Mutating a minibinder against D-alanyl carrier protein

The target is D-alanyl carrier protein from Clostridium beijerinckii.

Target sequence: MESKIINILENICKTDEISADLDMELFDYGYLDSLDVVELLTRVEEELKVKINISEIIREEISTPNKIIEFVKTHI

Starting binder sequence: PSPREIRKIRARAKYELTHRYIRVRNRELYNIHMRYIRGELDDKELGEELEKHFPKEADWLFDLFVRMRGLLEIINE

Backbone model:
């Protein structure tokens, strides 16, 4: 599960550095914007077969790869 | 296709993905977005509506809708 999320993030952010720092601040570093969040949710829902309501997303809960992993775990 | 046409194609693809995701997940959010695109809400009014219905999420949703409008501007260049 974690490796799938890391792969999705690397594809969206167009970097291979995600696995090197799972506490990286993705928005502050410029790797994610709000459009990227929607793409992230779409890919996670497809690959992990979960549904996430866009209105439940708080930026602080998805600001790092580790937080994204924990957030997705709560929806499995 | 020219660089300008590629830019429009990419913008349309991003817009359609995001719009579809909103439409199928949250009717209230979809309705607010449509009012904003139609010019029924300006930026200030959009922020107020998002804060009213989605107080914890309003900042990032506002940014999302502004970016979606930017995609429409590219599509219509």

All structures and outcomes here come from computation, and none has been measured.

Step 1 applies L29H/D63L/L64N to the starting binder, our first reference (the best design so far). Binder L29 rests on target I54, D63 hydrogen-bonds to target S34, and L64 lies against target S34, L35 and V38. The result is a large predicted loss, with no reliable bound structure. Making two nonpolar contacts polar while removing a hydrogen-bond acceptor is a plausible cause, though the effects cannot be separated.

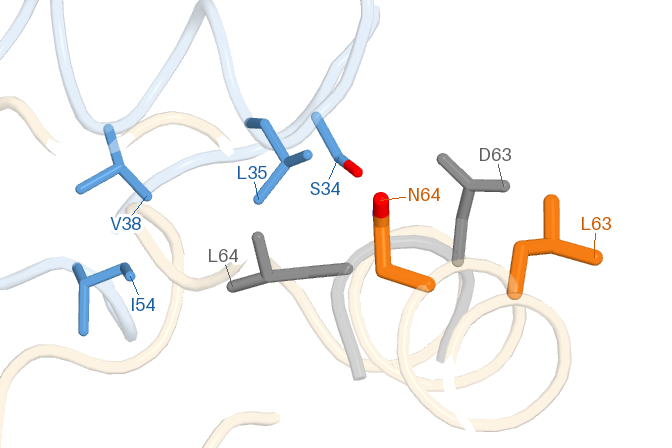
L64N and D63L, with the variant laid onto the earlier pose, showing old side chains in gray, new ones in orange, and target S34, L35, V38 and I54 in blue. Here and below, any dashes link polar atoms that lie close in one sampled model; the discussion ignores those that don't recur across predictions.

Step 2 tries Y21F/E57N/D63N. In binder helix 1, Y21 touches target V38, L41 and I54 and hydrogen-bonds to target E45 and the I52 backbone. Binder E57 and D63 meet target S55 and S34, respectively. Predicted binding is essentially unchanged, so the reference stays. F21 keeps the packing without the hydrogen bonds, N57 bonds to the target backbone at S55 and I57, and N63 still bonds to target S34. Gains and losses may cancel.

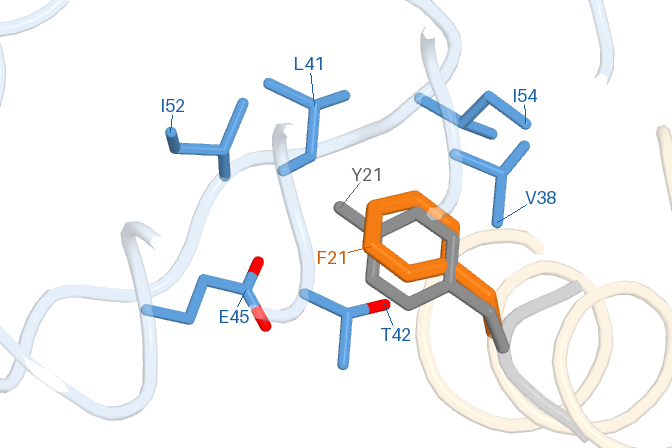
Y21F among target V38, L41, E45, I52 and I54.

Step 3 is R25E/E57D/D63E. Binder R25 forms a salt bridge with target E45, while the two acids contact target S55 and S34. This set is expected to hurt. E25 turns to target N53 and I54, D57 only grazes the target, and binder F54 leaves target S55. A new salt bridge from E63 to target R59 apparently fails to compensate.

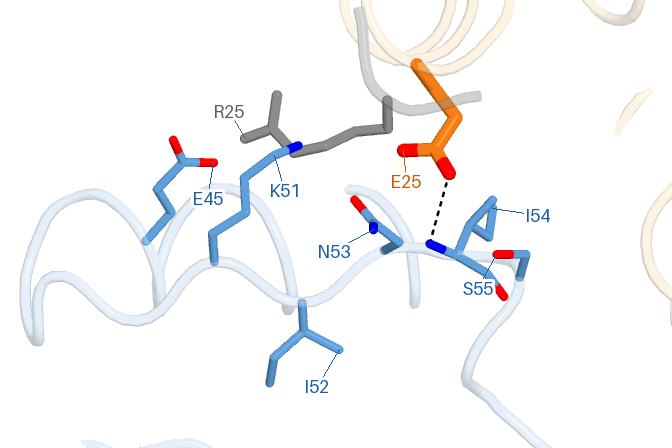
R25E near target E45, K51, N53 and I54.

Step 4 makes K14R, at a helix 1 lysine lying against target L35. Predicted binding stays about level, and the mutation is not kept. Arginine retains that contact and adds a salt bridge to target D36, which may be worth little in competition with water.

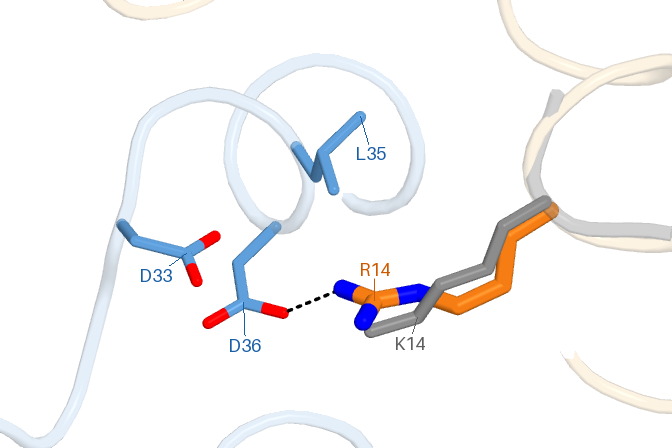
K14R beside target D33, L35 and D36.

Step 5 combines Y21F/N26D/K44I. Besides the tyrosine that bonds to target E45 and I52, it changes loop residue N26, which bonds to target S55, and helix 3 residue K44, which has no lasting target contact. Neither gain nor loss is predicted, and the reference stands. F21 preserves the packing, D26 preserves the hydrogen bond, and I44 remains unengaged. With step 2, this suggests that the ring of Y21 matters more than its hydroxyl.

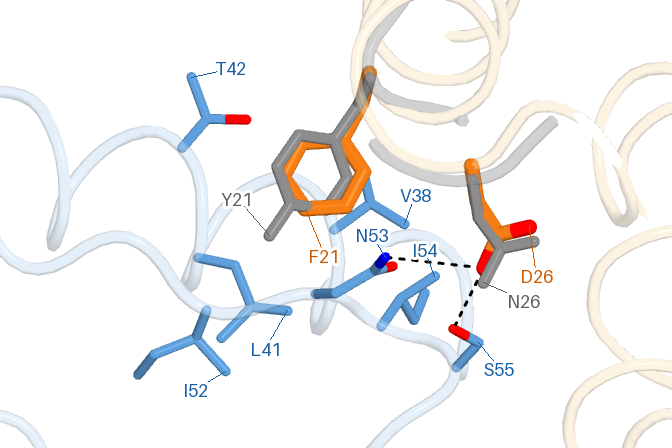
Y21F and N26D with target V38, L41, I52, I54 and S55.

Step 6 changes helix 4 with W60Y/L64Q/R67H. Binder W60 covers target S34, V37, I54 and I57 and hydrogen-bonds to the backbone of that last residue. L64 sits on target S34, L35 and V38, and R67 pairs with target D33. The mutations are predicted to destabilize the complex greatly, and the binder cannot be placed with confidence. A smaller ring, an amide among nonpolar neighbors and a lost positive charge could all contribute.

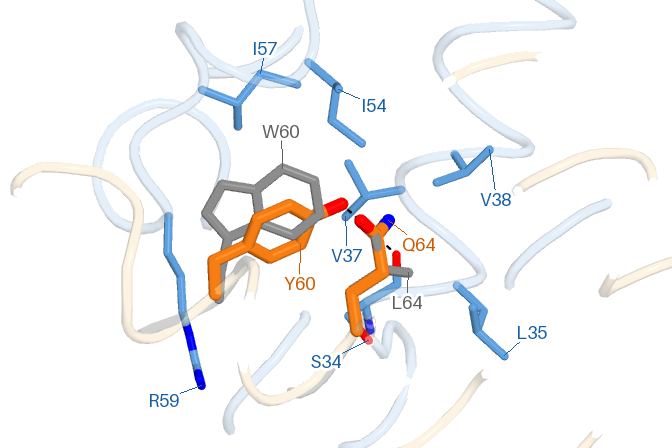
W60Y and L64Q with target S34, L35, V37, V38, I54 and I57.

Step 7, R25L/W60V/L71F, replaces the arginine paired with target E45, the same tryptophan, and a helix 4 leucine touching target L35. A large predicted loss follows, again without a dependable structure. Valine can neither span the indole's footprint nor donate its hydrogen bond, which may account for part of the loss.

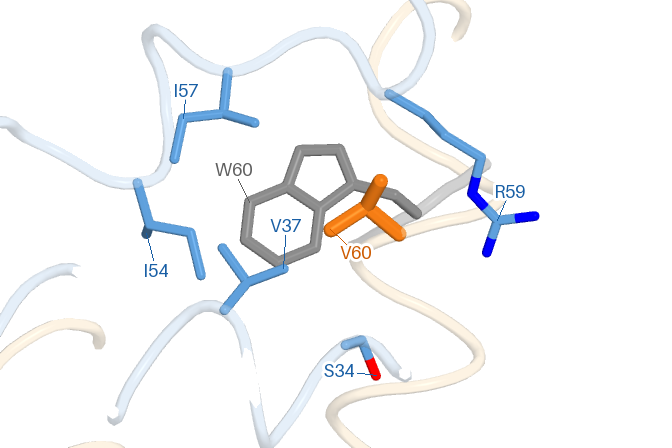
W60V with target S34, V37, I54 and I57.

Step 8 tests V24E/E57Q/L71Q. Binder V24 has no persistent partner, loop residue E57 leans on target S55, and L71 touches target L35. Predicted binding is greatly improved, and this becomes the reference. Q57 adds a hydrogen bond to the target S55 backbone, Q71 keeps its contact, E24 stays unengaged, and binder N26 gains a bond to target N53. An amide can donate to a backbone carbonyl where a carboxylate cannot, a possible benefit, but no mutation is isolated.

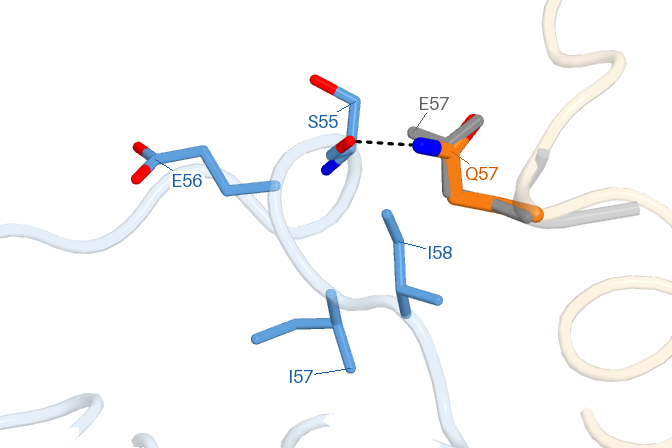
E57Q beside target S55, E56, I57 and I58.

Step 9 makes R25V. In this reference, R25 pairs with target E45, lies against target K51 and bonds through its backbone to target N53. The outcome is a predicted loss. Valine stays on target N53 but gives up the salt bridge. Binder Y21, N26 and L29 also lose interactions with target E45, N53 and I54, respectively, so the cost may extend to the neighbors.

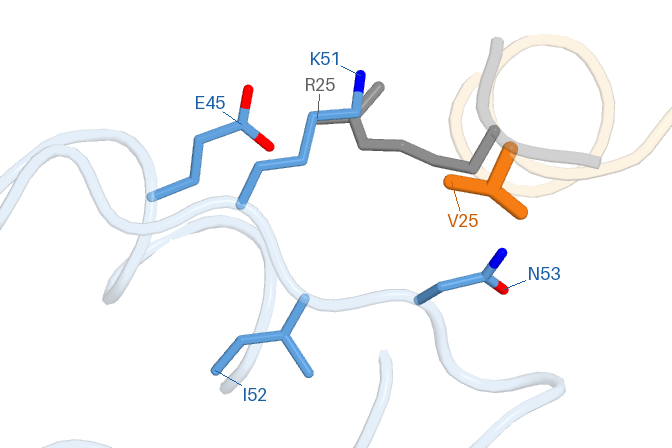
R25V near target E45, K51, I52 and N53.

Step 10 is D63G, at the helix 4 aspartate that hydrogen-bonds to target S34. Predicted binding is sharply reduced. Glycine hardly reaches the serine, the backbone bond from binder L64 to it disappears, and binder L29 leaves target I54. The lost bonds probably matter, and glycine may also loosen the helix.

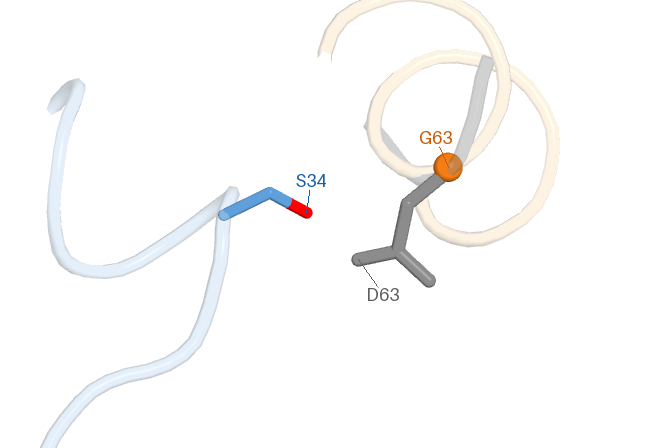
D63G next to target S34.

Step 11 tries K14M/R25Q/W60I. Binder K14 now only brushes target L35 and D36, R25 pairs with target E45, and W60 spans target S34, V37, I54 and I57. The combination is predicted to destabilize the complex. M14 settles on target L35 and Q25 bonds to target N53 and I54, but I60 reaches only target V37 and I57, with no hydrogen bond. Binder L17 also loses target E39 and T42. Reduced coverage likely outweighs the additions.

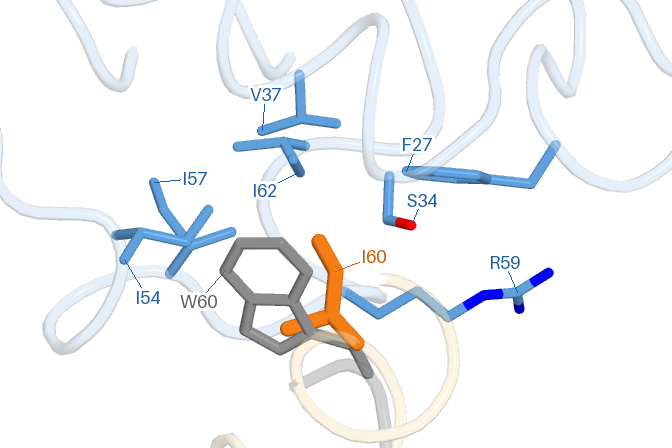
W60I with target S34, V37, I54 and I57.

Step 12 applies L29A/L61I/E77Q. Both leucines, in helices 2 and 4, touch target I54, while terminal E77 has no stable contact. This brings a predicted gain and a new reference. A29 mostly withdraws and I61 keeps its contact. Binder N26 now meets target I54, and binder Y21 trades its bond to target E45 for one to the target I54 backbone. The smaller alanine may let its neighbors resettle, although the credit belongs to the set.

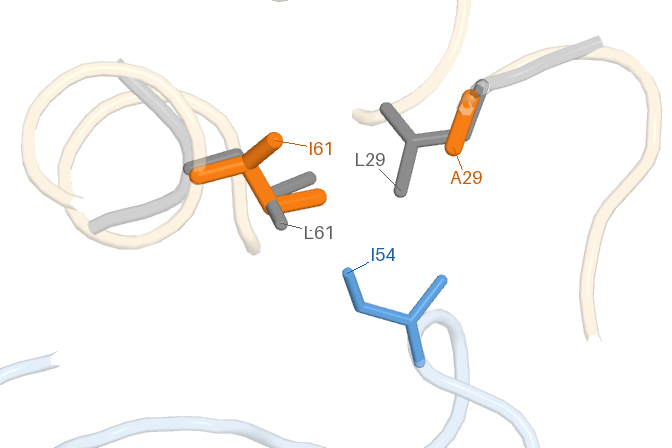
L61I and L29A around target I54.

Step 13 is L17V/F54M/K56V. Binder L17 lies across target E39 and T42, while loop residues F54 and K56 touch target S55 and I58. These mutations are expected to hurt badly. V56 keeps its partner, but V17 only skims target T42 and M54 has no steady contact. Lost packing at two separate places is the likely cause.

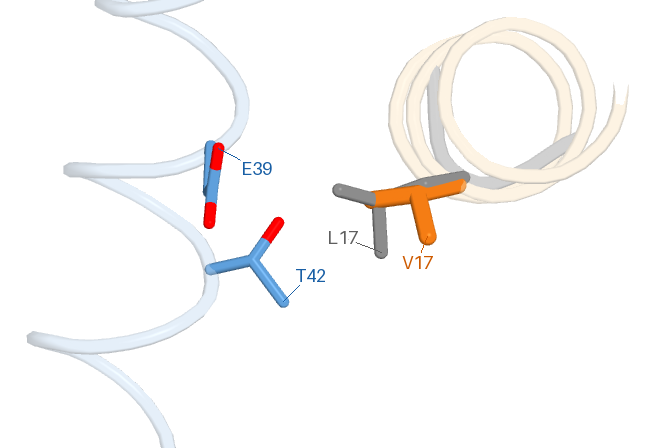
L17V opposite target E39 and T42.

Step 14 makes R25V on the current reference, where R25 still pairs with target E45 and bonds to target N53, and sits near the positive charge of target K51. Predicted binding is improved, and the mutation is carried forward. Valine fits against target K51 and N53 and keeps the backbone bond, while binder K14 gains packing on target L35 and salt bridges to target D36 and E39. Relief of charge repulsion may explain the contrast with step 9. Also, the binder Y21 bond and L29 packing lost in that step are already absent, so there may be less to lose.

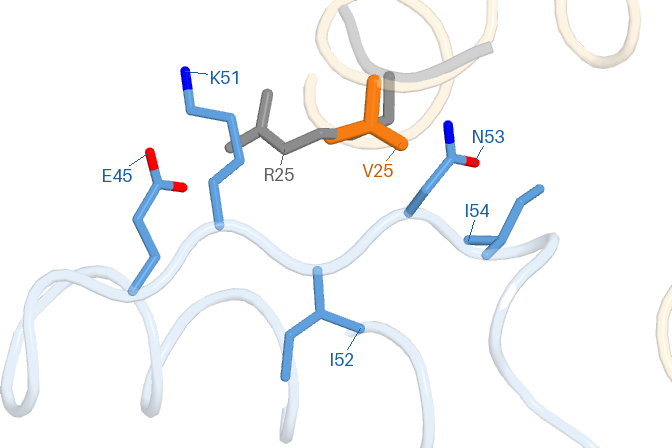
R25V with target E45, K51, N53 and I54.

Step 15 tests N26D/Q57E/W60F. Binder N26 bonds to target N53, Q57 bonds to the target S55 backbone, and W60 now covers target V38 along with its earlier partners. The predicted loss is large. D26 keeps its contacts, but E57 and F60 lose their bonds to the target backbone, and the smaller ring misses target V38 and I54. Neither of those side chains can donate a hydrogen bond, which probably compounds the poorer packing.

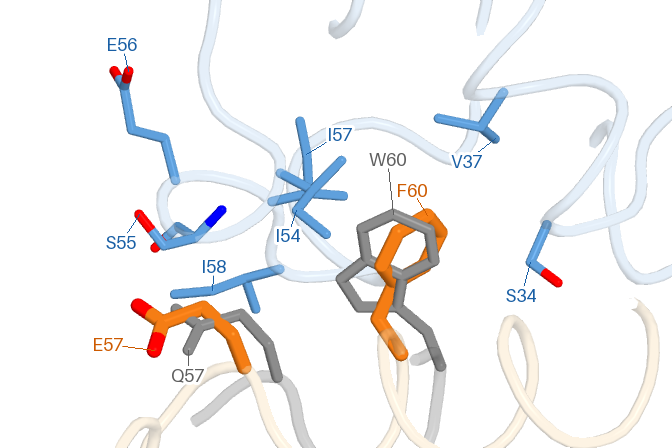
W60F and Q57E with target S34, V37, I54, S55 and I57.

Step 16 combines V25I/F54L/M68F. Binder V25 rests on target K51 and N53, F54 touches target S55, and M68 grazes target L35. The set is predicted to destabilize the complex strongly. I25 shifts to target I54, and neither L54 nor F68 holds a contact. Binder T18, Y21 and I22 lose interactions with target V38, I52 and I54, respectively, suggesting that helix 1 is displaced, though the contacts do not reveal which mutation is responsible.

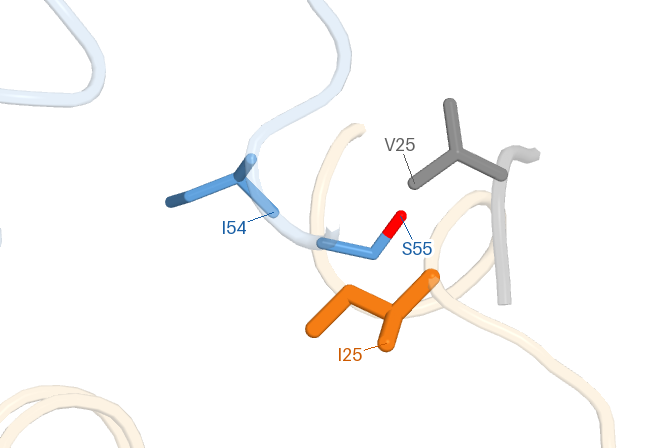
V25I near target I54 and S55, with the old binder laid onto the new pose.

The best design is that of step 14, a large predicted gain over the start, with a confidently modelled interface. It carries V24E/R25V/L29A/E57Q/L61I/L71Q/E77Q.

Final binder sequence: PSPREIRKIRARAKYELTHRYIREVNREAYNIHMRYIRGELDDKELGEELEKHFPKQADWIFDLFVRMRGQLEIINQ

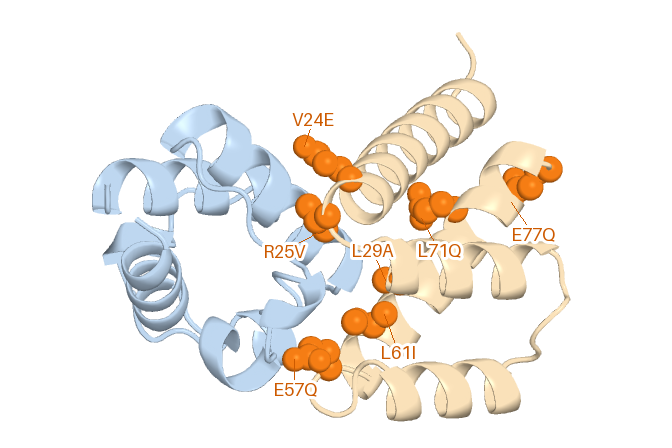
The final complex, with the target in pale blue, the binder in pale orange, and side chains that differ from the start as orange spheres.

The predictions favor a binder that covers the nonpolar surface of target L35, V37, V38, L41 and I54 and hydrogen-bonds to the nearby serine and backbone. On binder helix 4, that means tryptophan at 60, leucine at 64 and a partner for target S34 at 63, either aspartate or apparently asparagine, with R67 pairing with target D33. Every variant lacking W60 has reduced predicted binding, though each carries other mutations too.

On binder helix 1, the predictions favor leucine's reach at 17, an aromatic ring at 21 with an optional hydroxyl, and either lysine or arginine at 14. Valine at 25 is favored only once L29A/L61I/E77Q is present. In the binder loop facing target S55, the preferred designs keep F54 and offer an amide at 57. The changes to avoid are glycine at binder position 63 and, on the evidence of combined mutations, smaller side chains at 17 or 60, polar ones at 64, and loss of the ring at 54.